Student: The target is tropinone reductase I from Pentapetalae, possibly just one domain: MTALVTGGTRGIGHAVVEELAELGATVYTCSRNEEALNKCLQEWSVKGFKVNGCVCDVSSRPQRVKLIQNVSSAFHGKLNILVSSITPM

The starting binder is a nanobody: QVQLVESGGGLVQAGGSLRLSCAASGSTYPIYLMGWYRQAPGKQREVVATSIGSGIEVYADSVKGRFTISRDNDKNTVDLQMNNLKPEDTADYYCRALDAPSPDDYLDYWGQGTQVTVSS

Predicted structure:
């Protein structure tokens, strides 16, 4: 099971990344803050969670395009779940 | 504030079924994430199933094909249909809600739990 969670280094996005990873998902995430992303990725790696990510400002179309390319490469074109932290329920 | 009340727990024989229900009150809009967790005696609490937004439902491998999570956003309820129950499903079951008033902030709520006992 593969998932993309945008904005996964804080707030609701961080909680979603951890919940999906605990359920056994392979998660890709992003953040505008490189330092926060690197800290989170290291912490998740120590916990044994399968999480990767890249720096991305999702308000930028060129950066969204690159994000999708990175996700497609990491998941070999198979994305099952997309969660946007900027979309409330 | 959101308050969560679980119901539907009880004693059931292996192979049987139970339906858990969780009602969330205090919110005027759909709650971002609602899920079910469980904690067996002497073990850490673990996620069983989660419902995120509209249409995303994810299950732990140990319950796939046996449990079904469903959500009613109009009532802010989340149910867990548990079929083909096994003794290892014996646990306290907790409802969790993450209310997300903004993308940068969220509120994490837990119910008090409902006990499920599966006898062999």
């Amino acid at each position: 099971m593969t998932a993309l969670v945008t904005g996964g280094t804080r707030g609701i996005g961080h909680a979603v990344v951890e919940e999906l990873a605990e359920l056994g998902a392979t998660v890709y995430t992003c953040s505008r803050n490189e330092e926060a992303l690197n800290k989170c990725l290291q912490e998740w790696s120590v916990k044994g969670f399968k999480v990767n990510g890249c720096v991305c400002d999702v308000s930028s179309r060129p950066q969204r395009v690159k994000l999708i390319q990175n996700v497609s490469s990491a998941f070999h074109g198979k994305l099952n779940i997309l969660v946007s932290s900027i979309t409330p329920m | 504030q959101v308050q969560l009340v679980e119901s539907g727990g009880g004693l059931v024989q292996a192979g049987g079924s139970l339906r858990l229900s969780c009602a969330a009150s205090g919110s005027t809009y759909p709650i971002y994430l609602m899920g079910w967790y469980r904690q067996a005696p002497g073990k850490q609490r673990e996620v069983v199933a989660t419902s995120i937004g509209s249409g995303i439902e994810v299950y732990a491998d140990s319950v796939k094909g046996r449990f079904t999570i469903s959500r009613d956003n109009d009532k802010n309820t989340v149910d867990l249909q548990m079929n083909n129950l096994k003794p290892e499903d014996t646990a306290d079951y907790y409802c969790r809600a993450l209310d997300a008033p903004s993308p940068d902030d969220y509120l994490d709520y837990w119910g008090q739990g409902t006990q499920v006992t599966v006898s062999s």

Where do they meet?

Tutor: The structures and binding effects here are model predictions, so experiments might show otherwise. The nanobody lies along a target helix running through Ile12, Ala15, Glu19, Leu20 and Leu23, and reaches Arg10 in a loop and Ile81 in a strand. The binder's Tyr37 and Thr50 hydrogen-bond to Glu19, and its Arg96 adds a salt bridge. Numbering is sequential along each chain, not an antibody scheme.

Student: What does Pro103→Glu do? That CDR3 proline has no steady contact with the target.

Tutor: The design is expected to bind about as well as the start, so the proline stays. The glutamate only brushes the target's Ile86 and Thr87, probably too lightly to matter.

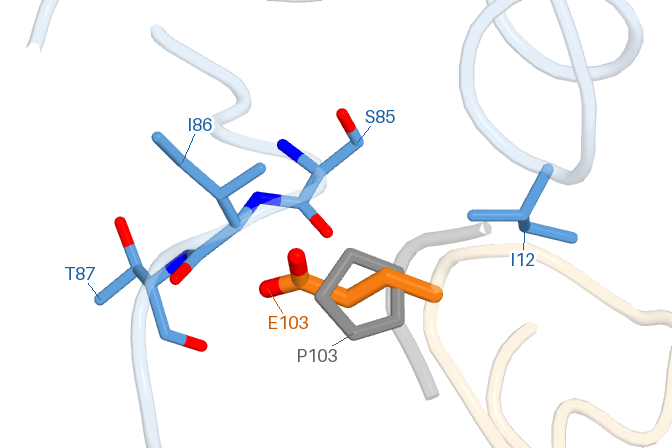
Pro103→Glu near target Ile86 and Thr87, with the old side chain gray, the new one orange and the target's residues blue. Throughout, dashed lines are the polar contacts of just the one model drawn; a bond that most other predictions lack is treated as absent in the text.

Student: And Tyr32→Met, in CDR1, where the ring rests on the target's Ile12?

Tutor: That is expected to be a far weaker binder, and the swap is dropped. The variant can't be placed reliably, so its contacts are unknown. A flexible methionine may be a poor substitute for a broad, rigid ring.

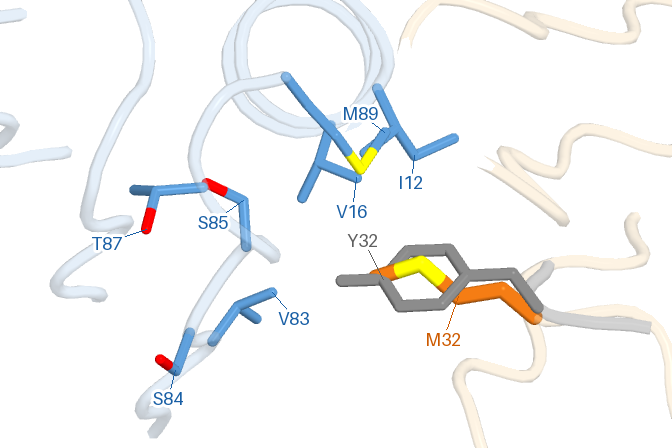
Tyr32→Met near target Ile12, Val83 and Met89.

Student: What about Asp104→Trp? This CDR3 aspartate forms a salt bridge with the target's Arg10.

Tutor: A weaker binder is expected, so Asp104 remains. No dependable bound structure emerges, but tryptophan has no charge to pair with arginine, a likely cost.

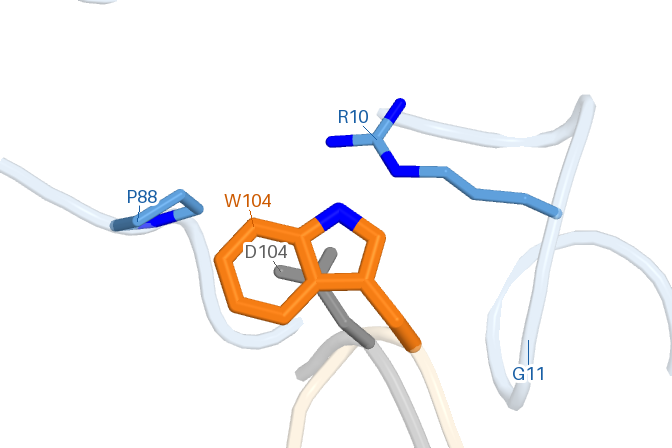
Asp104→Trp beside target Arg10, Gly11 and Pro88.

Student: Tyr59 in CDR2 just grazes the target's Leu23. How does Tyr59→Trp fare?

Tutor: It is expected to give a weaker binder than the start and is set aside. Its placement is uncertain, and such a faint original contact doesn't explain the loss.

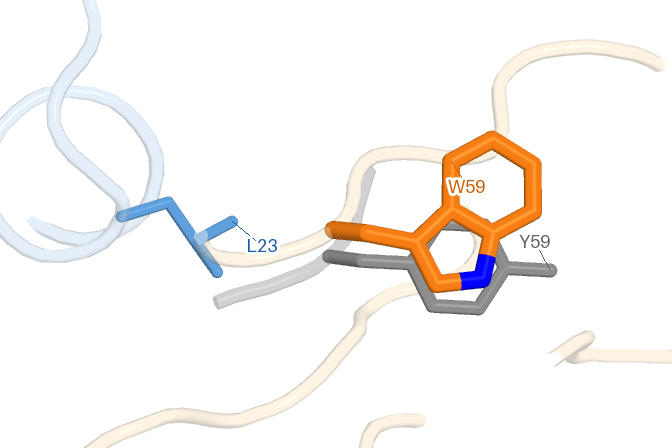
Tyr59→Trp near target Leu23.

Student: And Tyr106→Thr? That CDR3 ring lies over the target's Gly11, Ile12 and Ala15.

Tutor: This too is expected to be a weaker binder, so the tyrosine stays. The new contacts are unclear. Glycine and alanine leave a shallow surface that a flat ring can cover, and threonine is probably too short to do so.

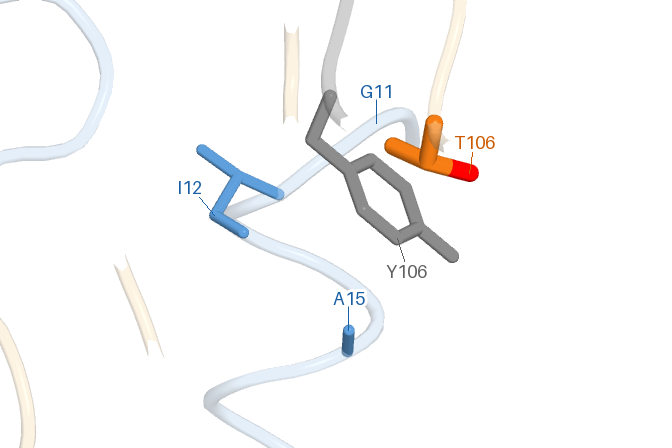
Tyr106→Thr beside target Gly11, Ile12 and Ala15.

Student: What about Ile31→Leu + Thr50→Lys + Tyr106→His? Ile31 has no steady contact, Thr50 meets the target's Glu19 and Leu23, and Tyr106 covers that shallow surface.

Tutor: The design is expected to be a far weaker binder, leaving the start as the best design so far. It has no reliable position on the target. Lysine might not fit where threonine does, despite a charge that complements Glu19, and histidine offers a smaller ring, but no swap can be blamed alone.

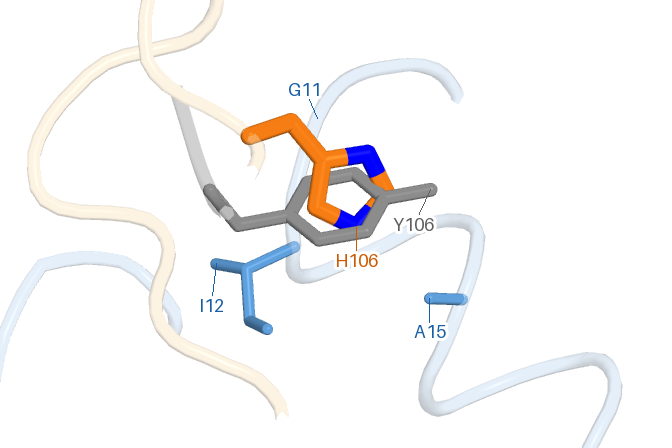
Tyr106→His near target Gly11, Ile12 and Ala15, with the variant laid onto the earlier design's pose.

Student: Asp105 in CDR3 has no steady partner on the target. What does Asp105→Tyr do?

Tutor: It is expected to make a stronger binder, and this becomes the best design so far. Tyr105 only skims the target's Gly11, but the binder's Pro103 gains a backbone-to-backbone hydrogen bond with target Ile12, while its Val47 loses touch with Glu19. The benefit may be indirect, through how CDR3 settles.

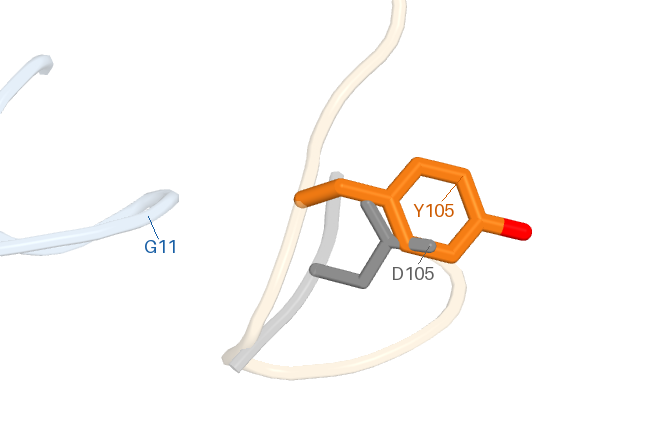
Asp105→Tyr near target Gly11.

Student: With Tyr105 in place, what about Ile56→Thr + Leu98→Ile + Pro103→Glu? Ile56 touches the target's Ile81 and Leu98 its Ile12. Pro103 has that backbone bond and now lies against target Ser85, Ile86 and Thr87.

Tutor: A far weaker binder is expected, and none of the swaps is kept. The bound arrangement is uncertain. Glu103 alone makes little difference in the starting design, which points toward disturbed hydrophobic packing at 56 or 98, although the proline now has more to lose.

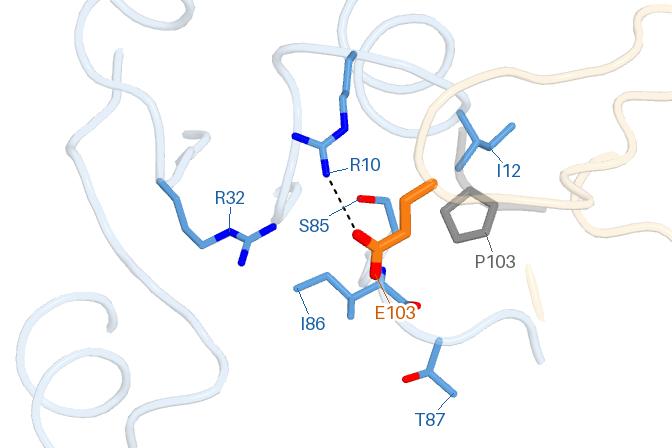
Pro103→Glu near target Ile12, Ser85, Ile86 and Thr87.

Student: And Val58→Phe? This CDR2 valine sits among the target's Met1, Leu20 and Leu23.

Tutor: That design is expected to be a far weaker binder, so valine stays. There is no trustworthy structure to inspect, but the ring is plausibly too bulky for this hydrophobic spot.

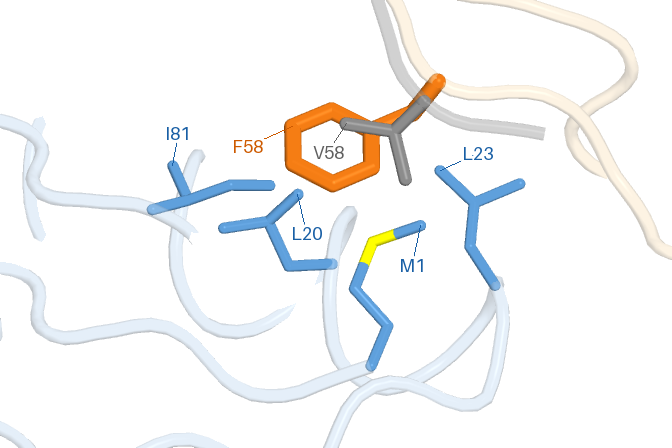
Val58→Phe among target Met1, Leu20, Leu23 and Ile81.

Student: What comes of Glu57→Arg + Asp99→Glu + Pro103→Tyr? Only the proline has steady contacts, with the target's Ile12 and Ser85 through Thr87.

Tutor: This is expected to be a stronger binder, and all three swaps carry forward. Tyr103 keeps the backbone bond to target Ile12, hydrogen-bonds to the backbone of Thr6, and nestles against Gly7, Ile12, Gly13, Ser84 and Ser85. The binder's Ile52 also picks up target Val16, though its Tyr37 and Ala100 lose some packing. Arg57 and Glu99 make no steady contact, so a ring filling space beside the glycines is the likeliest explanation, but no design isolates it.

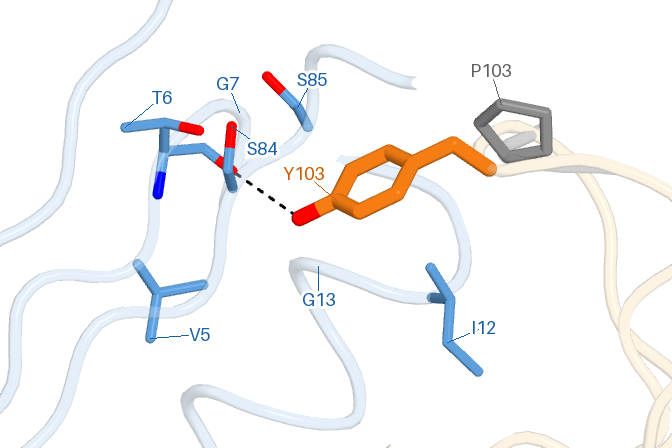
Pro103→Tyr among target Thr6, Gly7, Ile12, Gly13, Ser84 and Ser85.

Student: How about Ile56→Leu + Arg96→His + Leu98→Trp? The old residues meet the target's Ile81, Glu19 and Ile12, respectively.

Tutor: The expectation is a far weaker binder, so these are discarded. No clear binding position emerges. Histidine is shorter than arginine and mostly neutral, so the salt bridge probably goes, and tryptophan may crowd Ile12. The separate effects can't be untangled.

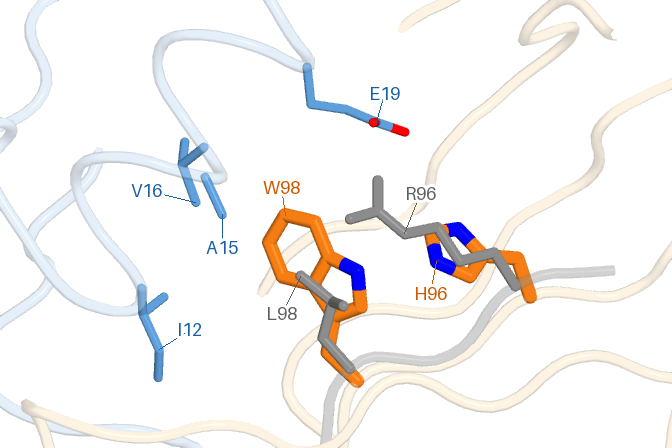
Arg96→His + Leu98→Trp near target Ile12, Ala15, Val16 and Glu19.

Student: And Thr50→Tyr + Val58→Met + Tyr106→Leu? Thr50 bonds to the target's Glu19, Val58 touches its Met1, Leu20 and Leu23, and Tyr106 covers its Gly11, Ile12 and Ala15.

Tutor: Against the best design so far, it is expected to be a far weaker binder and is dropped. Tyr50 bonds to the backbone of Glu19, Met58 trades Met1 for Ile81, and Leu106 misses Ala15. The binder's Leu33, Ile52 and Leu98 also lose their packing against the helix. Perhaps the larger residues at 50 and 58 prop the surfaces apart, though losing the ring at 106 could contribute.

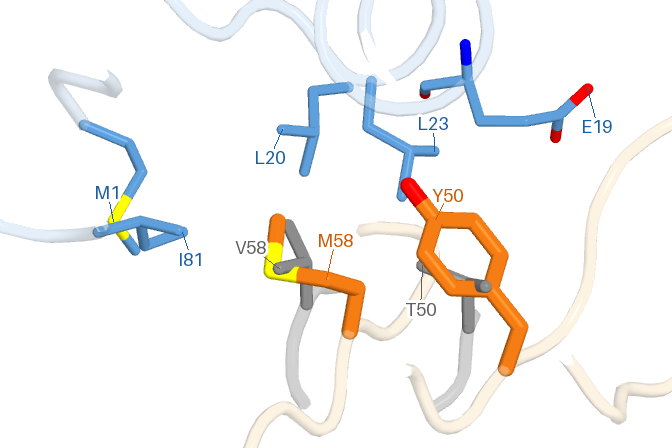
Thr50→Tyr + Val58→Met near target Met1, Glu19, Leu20, Leu23 and Ile81.

Student: What does Thr28→Ile do, at a CDR1 position without steady target contact?

Tutor: Expected binding is essentially unchanged, and threonine stays. The isoleucine also finds no partner, and the binder's Thr50 loses contact with target Leu23 at no evident cost.

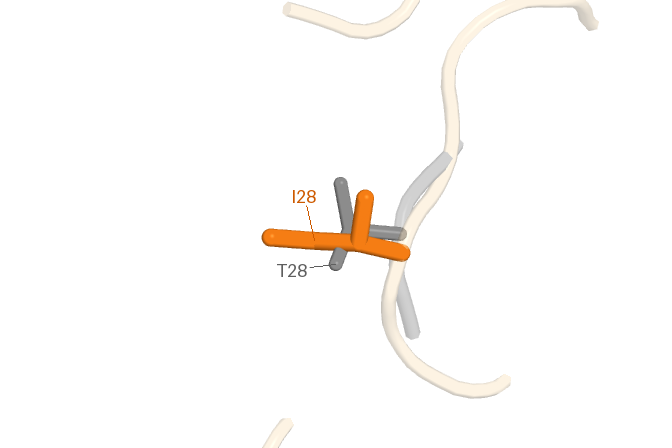
Thr28→Ile, with no target residue close enough to draw.

Student: And Ser54→Glu? That CDR2 serine also lacks a steady contact.

Tutor: It is expected to be a comparable binder, so the swap isn't adopted. The glutamate doesn't engage the target either, which probably makes its charge unimportant.

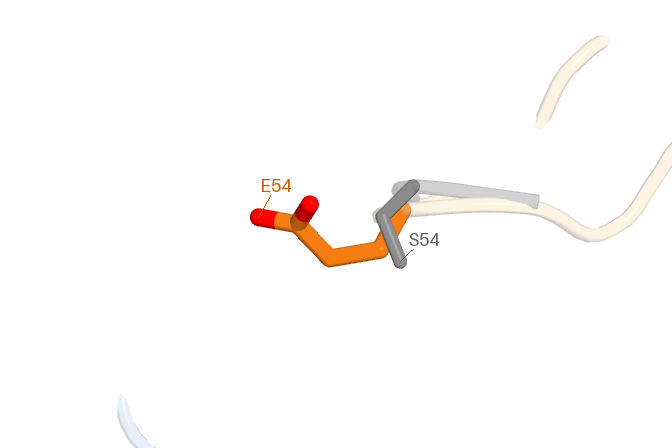
Ser54→Glu, with no target residue near enough to show.

Student: What about Ser102→Asp, in CDR3, again with no steady contact beforehand?

Tutor: Neither a stronger nor a weaker binder is expected, and serine remains. The aspartate just reaches the target's Met89, whose nonpolar side chain presumably offers it little.

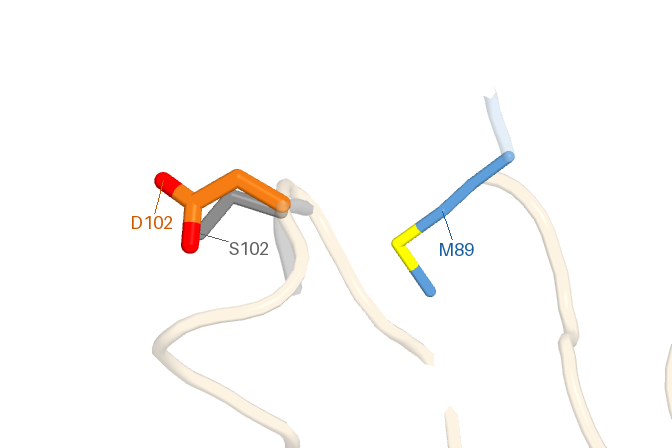
Ser102→Asp near target Met89.

Student: Leu33 in CDR1 leans on the target's Glu19. What happens with Leu33→Val?

Tutor: The design is expected to be a stronger binder, and the swap is kept. Val33 only lightly touches the target's Ile12, Val16 and Glu19, while its neighbor Tyr32 gains contact with target Val83. A shorter side chain may let that ring settle closer.

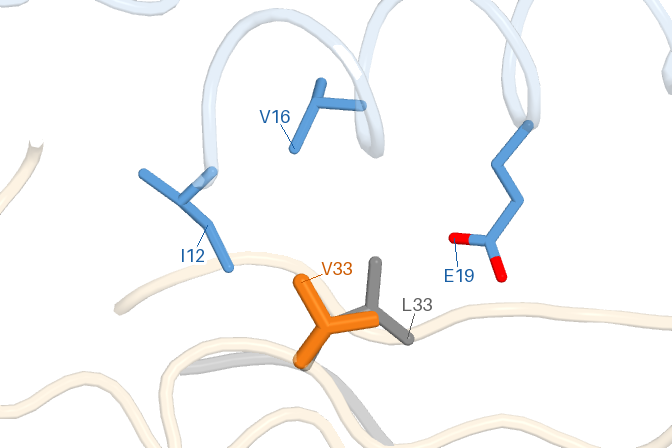
Leu33→Val near target Ile12, Val16 and Glu19.

Student: Which design is best overall?

Tutor: The one with Leu33→Val + Glu57→Arg + Asp99→Glu + Pro103→Tyr + Asp105→Tyr. It is expected to be a far stronger binder than the start, and its interface is predicted with confidence. Its sequence is: QVQLVESGGGLVQAGGSLRLSCAASGSTYPIYVMGWYRQAPGKQREVVATSIGSGIRVYADSVKGRFTISRDNDKNTVDLQMNNLKPEDTADYYCRALEAPSYDYYLDYWGQGTQVTVSS

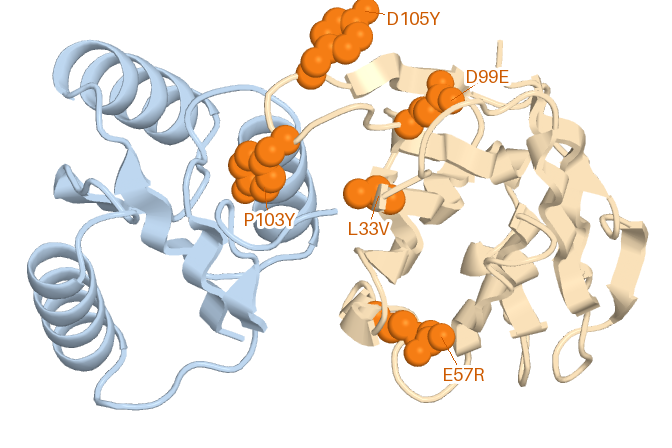
The whole final complex, with the target pale blue, the binder pale orange and the side chains that differ from the start as orange spheres.

Student: So what does this target want from a binder?

Tutor: The predictions favor aromatic rings around the target's Ile12 and nearby glycines, supplied by the binder's Tyr32, Tyr103 and Tyr106, with Leu98 alongside. They favor polar partners for the target's charges: Asp104 for Arg10, and Tyr37, Thr50 and Arg96 for Glu19. The binder's aliphatic Val47, Ile52, Ile56 and Val58 cover the hydrophobic patch around target Leu20, Leu23 and Ile81. A small valine at binder position 33 and a tyrosine at 105 appear to help through their neighbors.

They argue against replacing the rings at 32 and 106, removing the charge at 104, or adding bulk at 58 and 59. Changes at 50, 56, 96 and 98 look risky too, although that evidence comes only from combined swaps. The swaps at the outlying positions 28, 54 and 102 offer no predicted gain.